The target was an antitoxin component of a toxin-antitoxin system, an Xre-family protein from Fusobacterium, and the sequence used may represent one domain of it.

Target sequence: MINTELLKQKIDSSGYRFSWIAKQLKLSSYGFRKKLNNDTEFKVSEVSKICKILTINDKERDTIFFCKD

The binder was a nanobody of 125 residues, numbered sequentially along the chain rather than by an antibody scheme.

Starting design: DVQLVESGGGLVQPGGSLRLSCAASGRTFSSLHTGWFRQAPGKAREFVVAILRRGKTLDAVSLEGRFTISRDNAKNTVYLQINSLRPEDTAVYYCASVEDYSDSFDPEPEEQDYWGQGTLVTVSS

Modelled complex:
């Protein structure tokens, strides 16, 4: 499970078009929405790419994608 | 009816800086998302930086913050400041704008409505 709210905040604050972000991950907008809502999981390659696009640092990445609290 | 005219290109030495200008007529930049793109010989046109109509800026992550966009609404002009110039920055630089009512930007070249003619930046040794 990912921190959906933090990731959505990063997407909203980035200024990039949602459909363009999905395209960079090789996903449809629908497929991207499913991952954002914890219906399906992100692949490691998708996490790496979205962190580059959204300028998410290692601490934020761990909080968003790998937090165990 | 929107015309974009770039200026400020030229020959510069590595490590130098350059400021490009893009003047608009027909519309104000405050109503447009505006970006700088560049095209090296034999390469596809690529996104550099953008400023959204409401002032938010975006930059391509691969350019490591060396490129800064700004806008002067009184002069209806958008600027590109290029610092720490490298030979790989040699390209024709284009100003482009899109009439878009959303608060988000698509950096694909085909999603832009208006293009300038381009200005050549050459970085030499």
């Amino acid at each position: 499970m990912i921190n959906t709210e933090l990731l959505k905040q990063k997407i909203d604050s980035s200024g990039y078009r949602f459909s363009w972000i999905a395209k960079q991950l090789k996903l449809s907008s629908y497929g991207f929405r499913k991952k954002l809502n914890n219906d399906t999981e992100f692949k490691v390659s998708e996490v790496s790419k979205i962190c580059k696009i959204l300028t998410i640092n290692d601490k934020e990445r761990d909080t968003i994608f790998f937090c165990k609290d | 009816d929107v015309q974009l005219v770039e200026s400020g290109g030229g020959l510069v030495q590595p490590g130098g800086s350059l400021r490009l200008s893009c003047a608009a007529s027909g519309r104000t930049f405050s109503s447009l998302h505006t970006g700088w793109f560049r095209q090296a010989p034999g390469k596809a046109r690529e996104f550099v930086v953008a400023i959204l109509r409401r002032g938010k800026t975006l930059d391509a992550v691969s350019l490591e913050g060396r490129f800064t966009i700004s806008r002067d609404n009184a002069k209806n002009t958008v600027y590109l400041q290029i610092n720490s110039l490298r030979p790989e920055d040699t390209a024709v630089y284009y100003c482009a704008s899109v009439e878009d009512y959303s608060d988000s930007f698509d950096p694909e070249p085909e999603e832009q409505d208006y293009w300038g003619q381009g200005t050549l930046v050459t970085v030499s040794s």

The site centred on a short loop of the target, G15, Y16 and R17, flanked by helical residues S13 and S14 on one side and W20, K23 and Q24 on the other. K52, I53 and T55 lay at its edge. In the starting design, the binder's framework residue F47 rested against Y16. From CDR2, K56 hydrogen-bonded to the backbone of S13 and touched S14 and G15, L58 covered G15 and Y16, and the backbone of D59 hydrogen-bonded to Y16. CDR3 supplied the rest: D100 formed a salt bridge with R17, and residues 102 to 108 ran along the loop towards W20. Structures and binding outcomes alike were computed, not measured.

### S102R with S104T

Two CDR3 serines were edited in the starting design, the first running best. S102 hydrogen-bonded to R17. S104 lay against R17 and bonded to it twice, once through its own backbone. Predicted binding by the S102R, S104T mutant plainly surpassed that of the running best, and both edits were carried forward. T104 kept both hydrogen bonds and also touched G15 and Y16, while R102 lay against R17 despite their like charges. K56 lost its contact with S14. Threonine's extra methyl group may have helped, but the pair was not separated.

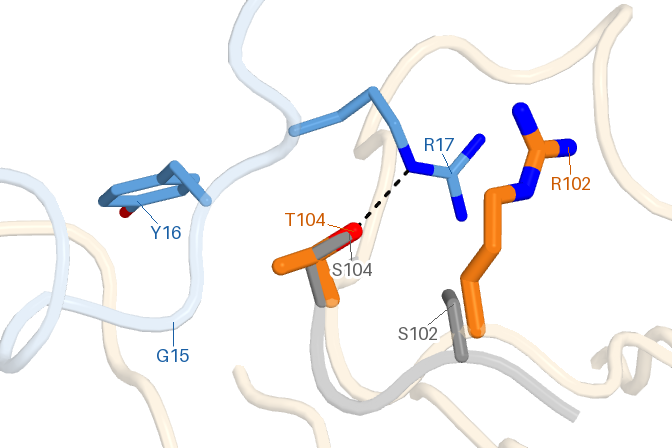
Close-up of S102R and S104T beside the target's G15, Y16 and R17, with old side chains gray, new ones orange and target residues blue. These views use one predicted model apiece and draw its polar contacts as dashes; the text follows the consensus of the predictions, so the two can differ.

### K56R with T104I

In the running best, K56 hydrogen-bonded to the backbone of S13 and touched G15. T104 contacted G15, Y16 and R17 and held two hydrogen bonds to R17. Carrying K56R and T104I, the binder was predicted to attach far less firmly, so neither edit was kept. The model no longer placed the binder with confidence, leaving no new contacts to interpret. Isoleucine's side chain cannot hydrogen-bond, which may have contributed, though K56R could equally have been at fault.

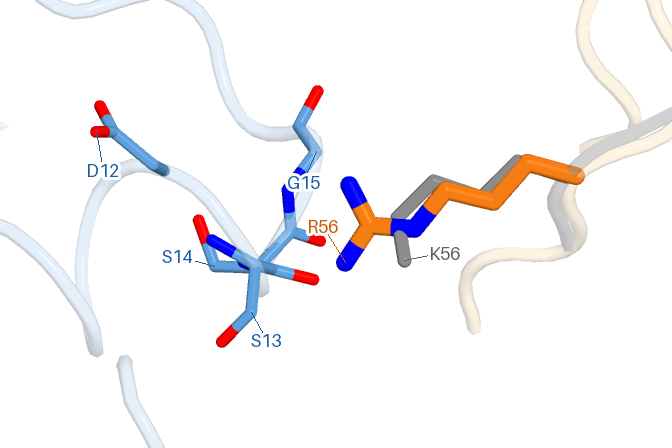
Close-up of K56R, laid onto the earlier design's pose, near the target's D12, S13, S14 and G15.

### L58H with D106T

L58 covered G15 and Y16 from CDR2, while D106 in CDR3 lay against R17 and W20. With L58H and D106T in place, the binder plausibly bound the target much worse, according to the prediction, and the running best stood. Its placement was too uncertain for contacts to be read. Histidine is more polar than leucine, and threonine lacks aspartate's negative charge near R17. Either change might have mattered, and this mutant could not say which.

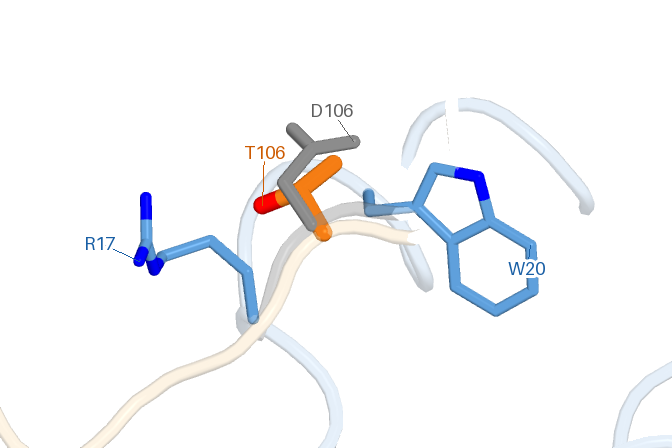
Close-up of D106T, laid onto the earlier design's pose, near the target's R17 and W20.

### L58I

This edit exchanged L58, which rested on G15 and Y16, for its isomer. Once L58I was made, the binder was predicted to grip the target more loosely than the running best did, a plain loss, and the edit was dropped. I58 still touched G15 and Y16, but T104 lost its contact with G15. Since the two side chains match in size and polarity, the difference in their branching may have disturbed the fit.

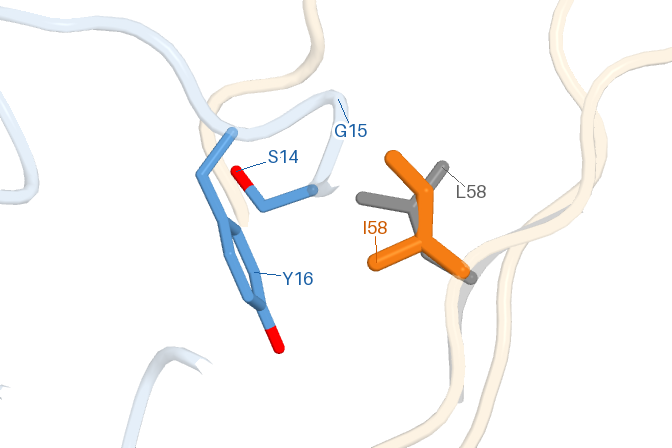
Close-up of L58I beside the target's S14, G15 and Y16.

### F29L

F29, in CDR1, had no steady contact with the target. Tagged F29L, the binder was modelled as binding the target about as before, and the running best was left unchanged. L29 made no steady contact either. A swap between two hydrophobic residues away from the interface would be expected to matter little.

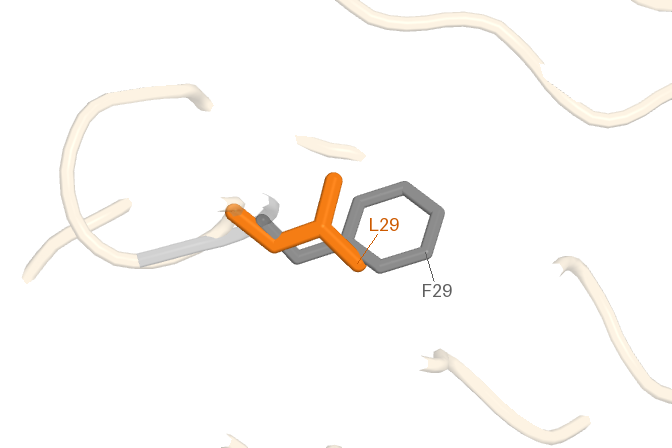
Close-up of F29L, with no target residue close enough to be drawn.

### K56R with T104K

K56 again began with its hydrogen bond to the backbone of S13 and its contact with G15, and T104 with its contacts to G15, Y16 and R17 and its two bonds to R17. Predicted binding by the K56R, T104K mutant trailed that of the running best by a wide margin, and neither edit was retained. No trustworthy arrangement emerged. Lysine at 104 would have brought a positive charge towards R17, a possible source of repulsion, but the shared K56R edit kept the cause open.

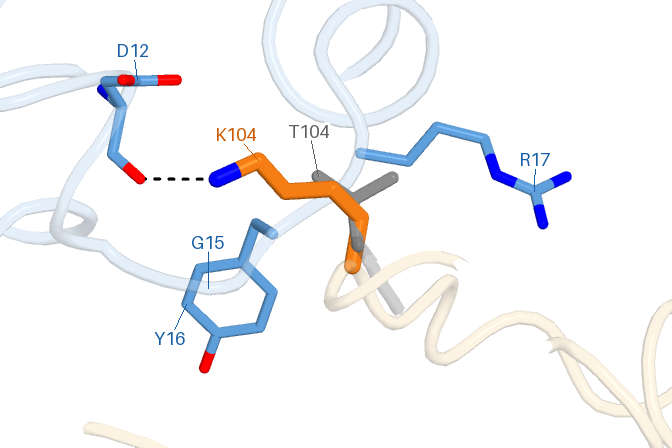
Close-up of T104K near the target's D12, G15, Y16 and R17.

### F105I with E108M

The backbone of F105 hydrogen-bonded to the backbones of G15 and R17, while E108 touched W20 and hydrogen-bonded to it. Carrying F105I and E108M, the binder was predicted to attach with about equal firmness, and the running best was retained. I105 preserved both backbone bonds. M108 still touched W20 but lost the hydrogen bond. K56 regained S14, while D106 lost its contact with R17. Methionine's nonpolar contact with W20 may have partly made up for the missing bond.

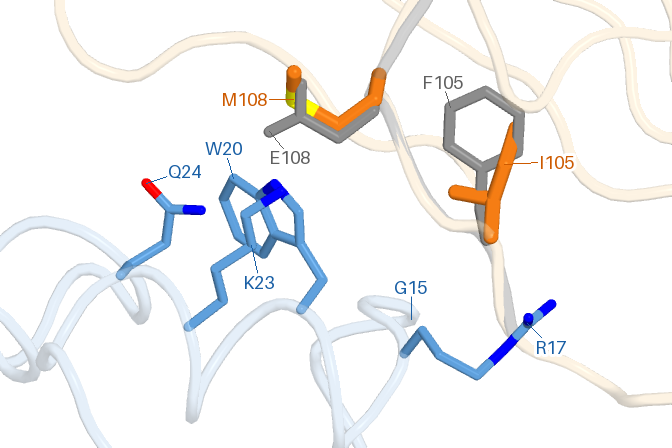
Close-up of F105I and E108M near the target's G15, R17, W20, K23 and Q24.

### F105Y with P107E

F105 held its backbone bonds to G15 and R17, and P107 lay against the two aromatic residues Y16 and W20. With F105Y and P107E in place, the binder plausibly bound the target far worse, as modelled, and the edits were set aside. Its pose could not be trusted. Glutamate would have put a charge where proline had offered a nonpolar surface to two aromatic rings, a plausible cost, although F105Y was not tested apart from it.

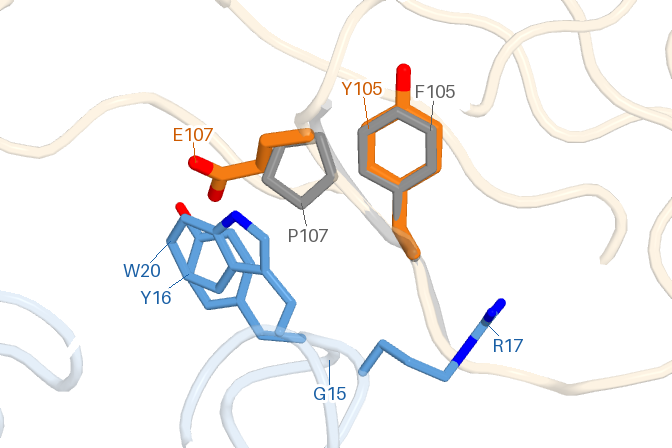
Close-up of F105Y and P107E, laid onto the earlier design's pose, near the target's G15, Y16, R17 and W20.

### T104A

T104 touched G15, Y16 and R17 and formed two hydrogen bonds to R17, one from its backbone. Once T104A was made, the binder was predicted to grip the target more loosely than the running best did, by a plain margin, and threonine stayed. A104 touched only R17, and both hydrogen bonds were gone. F47 also lost Y16, whereas K56 regained S14 and the binder's E111 gained a salt bridge with R17. Alanine is smaller and has no hydroxyl group, which fits the lost contacts.

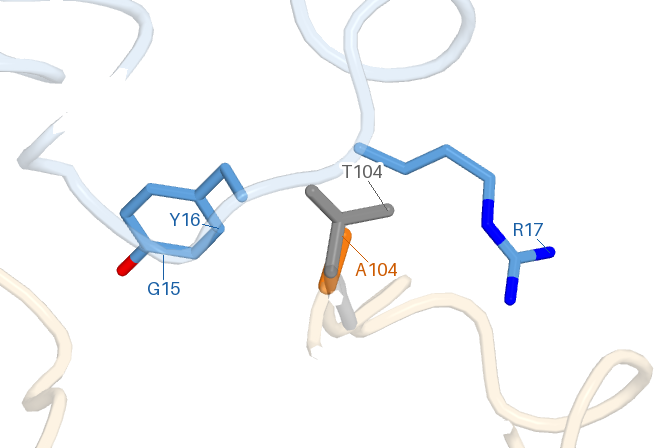
Close-up of T104A beside the target's G15, Y16 and R17.

### D106Y

D106 lay against R17 and W20. Tagged D106Y, the binder was modelled as binding the target far less readily, and the edit was not carried forward. The binder's position became unreliable. Tyrosine is much larger than aspartate and lacks its negative charge near R17, and either difference could have been responsible.

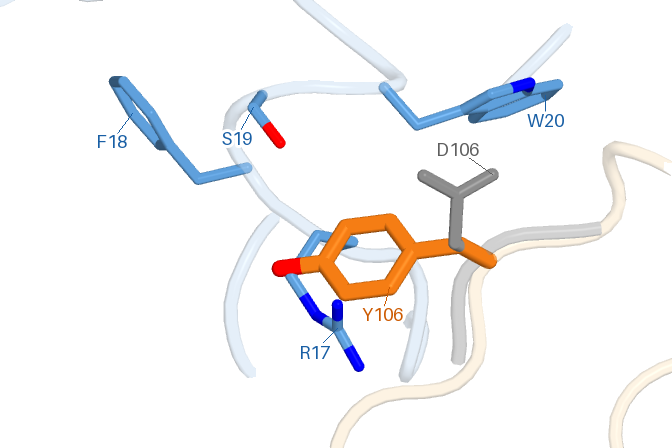
Close-up of D106Y, laid onto the earlier design's pose, near the target's R17, F18, S19 and W20.

### P107F with E108W

These neighbours both met W20: P107 touched it along with Y16, and E108 touched it and hydrogen-bonded to it. Predicted binding by the P107F, E108W mutant fell far short of that of the running best, which remained in place. No dependable contacts survived to be described. Two bulky aromatic side chains may have been too large for this stretch, but the edits' separate effects were unknown.

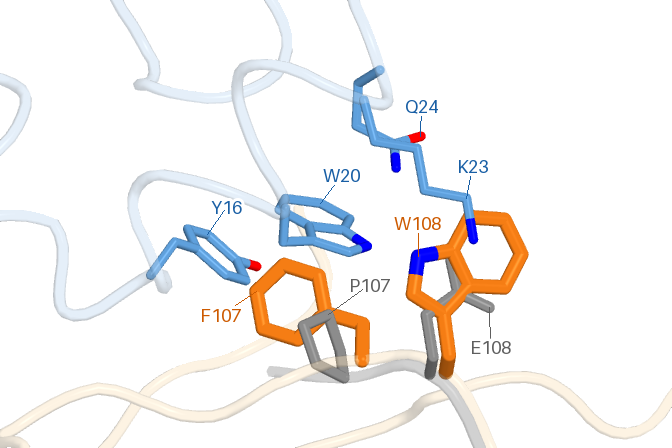
Close-up of P107F and E108W, laid onto the earlier design's pose, near the target's Y16, W20, K23 and Q24.

### L58M with D106F

L58 covered G15 and Y16, and D106 lay against R17 and W20. Carrying L58M and D106F, the binder was predicted to attach far less firmly, and both edits were rejected. The modelled placement was again doubtful. Phenylalanine replaced a small acid with a large, uncharged ring, a likely contributor, though L58M may have added to the loss.

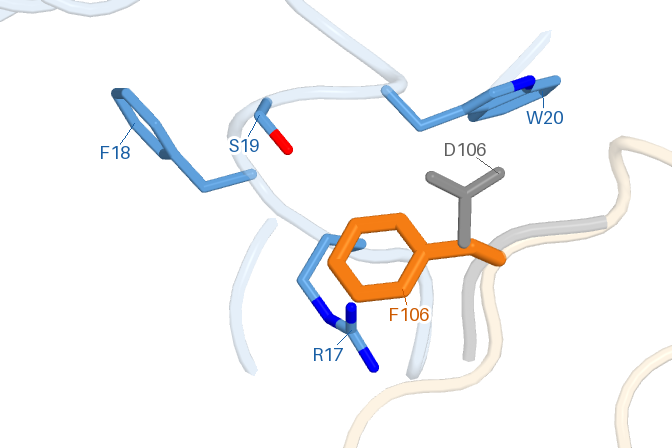
Close-up of D106F, laid onto the earlier design's pose, near the target's R17, F18, S19 and W20.

### T104R

T104, tested here alone, began with its contacts to G15, Y16 and R17 and its two hydrogen bonds to R17. With T104R in place, the binder plausibly bound the target far worse, by prediction, and the running best was kept. Its contacts could not be assigned with confidence. Arginine is longer than threonine and carries the same charge as R17, so crowding or repulsion is a reasonable inference.

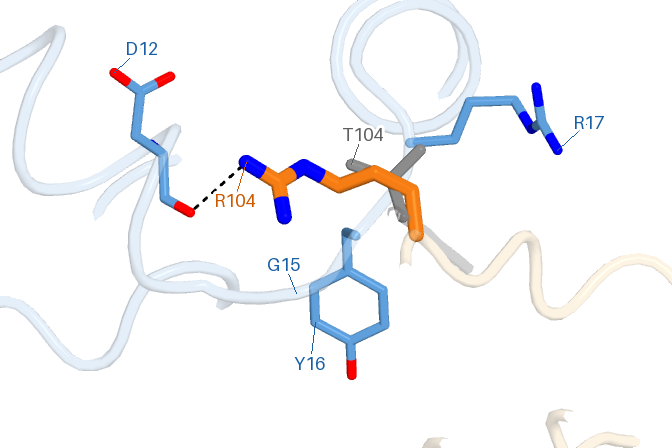
Close-up of T104R near the target's D12, G15, Y16 and R17.

### F105D

F105 was linked to the backbones of G15 and R17 through its own backbone. Once F105D was made, the binder was predicted to grip the target far more loosely than the running best did, and phenylalanine stayed. The model lost a credible binding position. The recorded backbone bonds do not by themselves explain this, but replacing a hydrophobic side chain with a charged one may have been costly.

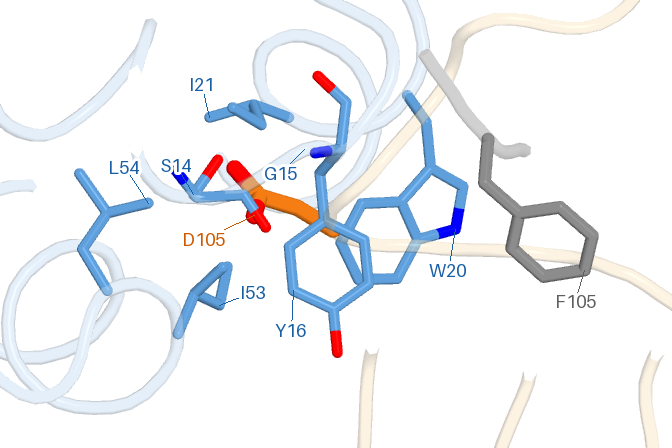
Close-up of F105D, laid onto the earlier design's pose, near the target's S14, G15, Y16, W20, I21, I53 and L54.

### L58A

L58 rested on G15 and Y16. Tagged L58A, the binder was modelled as binding the target far less readily, and the edit was discarded. No reliable interface remained to inspect. Alanine has a much smaller nonpolar side chain, so it probably covered too little of G15 and Y16.

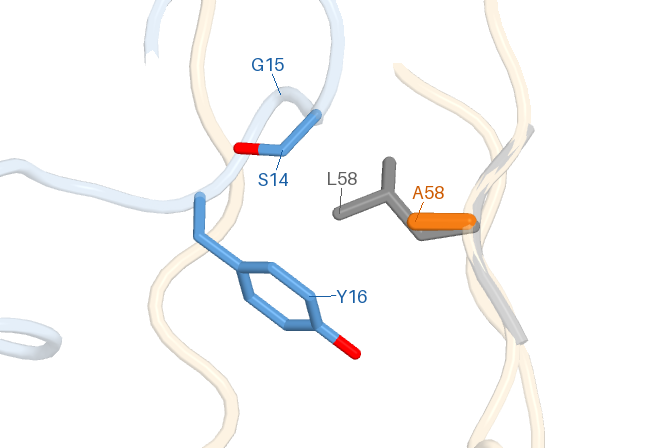
Close-up of L58A, laid onto the earlier design's pose, near the target's S14, G15 and Y16.

### L58I with D106F

Here L58, over G15 and Y16, and D106, against R17 and W20, were edited together. Predicted binding by the L58I, D106F mutant trailed that of the running best by a wide margin, so neither edit advanced. The binder could not be placed securely. L58I alone had cost less, which suggests that the large, uncharged ring at 106 added to the damage.

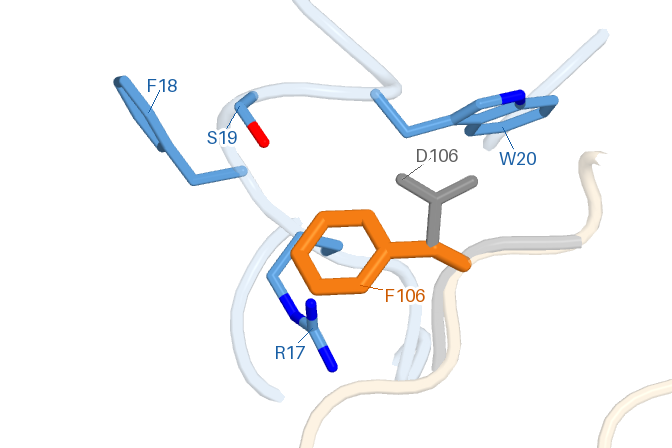
Close-up of D106F, laid onto the earlier design's pose, near the target's R17, F18, S19 and W20.

### D113S

D113, near the end of CDR3, had no steady contact with the target. Carrying D113S, the binder was predicted to attach plainly more firmly, and the edit joined S102R and S104T in the running best. S113 made no steady contact either. The edit removed a negative charge, but the contacts do not explain the gain.

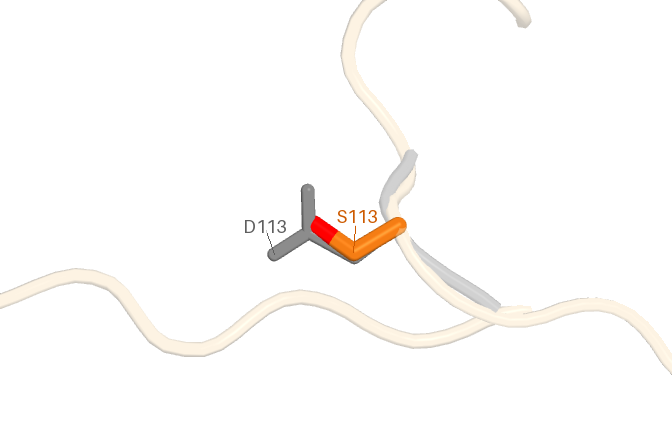
Close-up of D113S, with no target residue close enough to be drawn.

### T104N with F105N

T104 kept its contacts with G15, Y16 and R17 and its two bonds to R17, while F105 kept its backbone bonds to G15 and R17. With T104N and F105N in place, the binder plausibly bound the target far worse, as computed, and the running best was unchanged. Its pose was not dependable. Asparagine at 105 exchanged a hydrophobic side chain for a polar one, a possible cause that the paired edit left unproven.

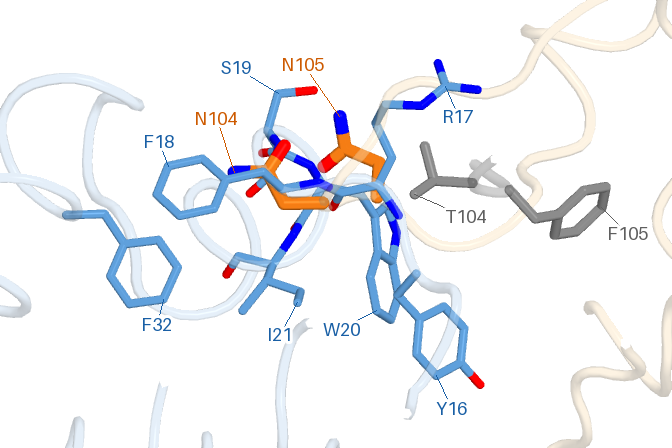
Close-up of T104N and F105N, laid onto the earlier design's pose, near the target's Y16, R17, F18, S19, W20, I21 and F32.

### L58R with E108D

L58 covered G15 and Y16. In the running best, E108 touched W20, hydrogen-bonded to it and formed a salt bridge with K23. Once L58R and E108D were made, the binder was predicted to grip the target far more loosely than the running best did, and both edits were refused. No firm contacts could be recovered. Arginine put a charge in place of a nonpolar side chain, while aspartate kept the acid but shortened its reach; the two effects could not be separated.

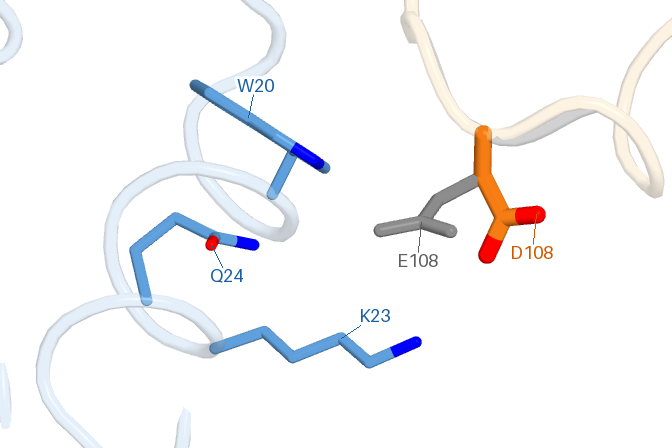
Close-up of E108D, laid onto the earlier design's pose, near the target's W20, K23 and Q24.

### The overall best and what the target wants

The overall best was the D113S mutant, which also carried S102R and S104T. It was predicted to bind far better than the starting design, with moderate confidence in its interface.

Final design: DVQLVESGGGLVQPGGSLRLSCAASGRTFSSLHTGWFRQAPGKAREFVVAILRRGKTLDAVSLEGRFTISRDNAKNTVYLQINSLRPEDTAVYYCASVEDYRDTFDPEPEEQSYWGQGTLVTVSS

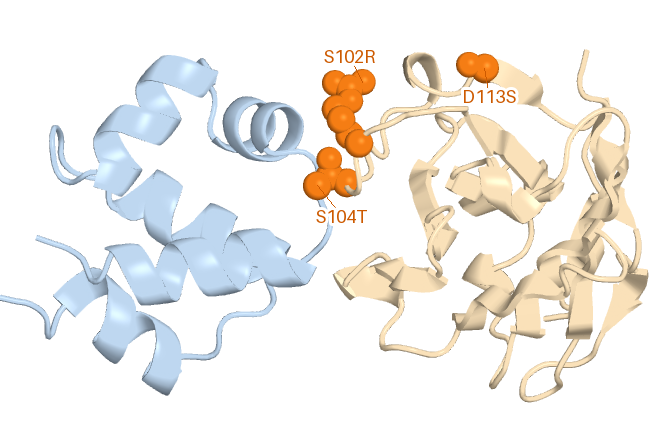
The whole final complex, with the target pale blue, the binder pale orange and the side chains that differ from the start shown as orange spheres.

The predictions favored a binder that covered G15 and Y16 with a nonpolar side chain and met R17 and W20 through a closely fitted CDR3. At 58, leucine was preferred: isoleucine weakened predicted binding and alanine weakened it far more. At 104, threonine suited the loop, combining a small side chain with hydrogen bonding to R17; alanine was worse, and arginine much worse.

At 106, the small acid beside R17 and W20 was best kept, since tyrosine alone was very costly and every paired replacement also failed to improve on it. At 105, a hydrophobic side chain seemed advisable: aspartate was strongly disfavored, while isoleucine was tolerated alongside E108M. That same pair suggested that 108 could accept methionine, although glutamate offered polar contacts with W20 and K23. Proline at 107 and lysine at 56 were sensible to retain, but their replacements were tested only in pairs, so their individual importance stayed uncertain.

Extra positive charge at 104 was best avoided, yet R102 showed that a like charge near R17 was not always harmful in the models. The gain from D113S, away from any steady contact, was a reminder that visible contacts did not account for every predicted improvement.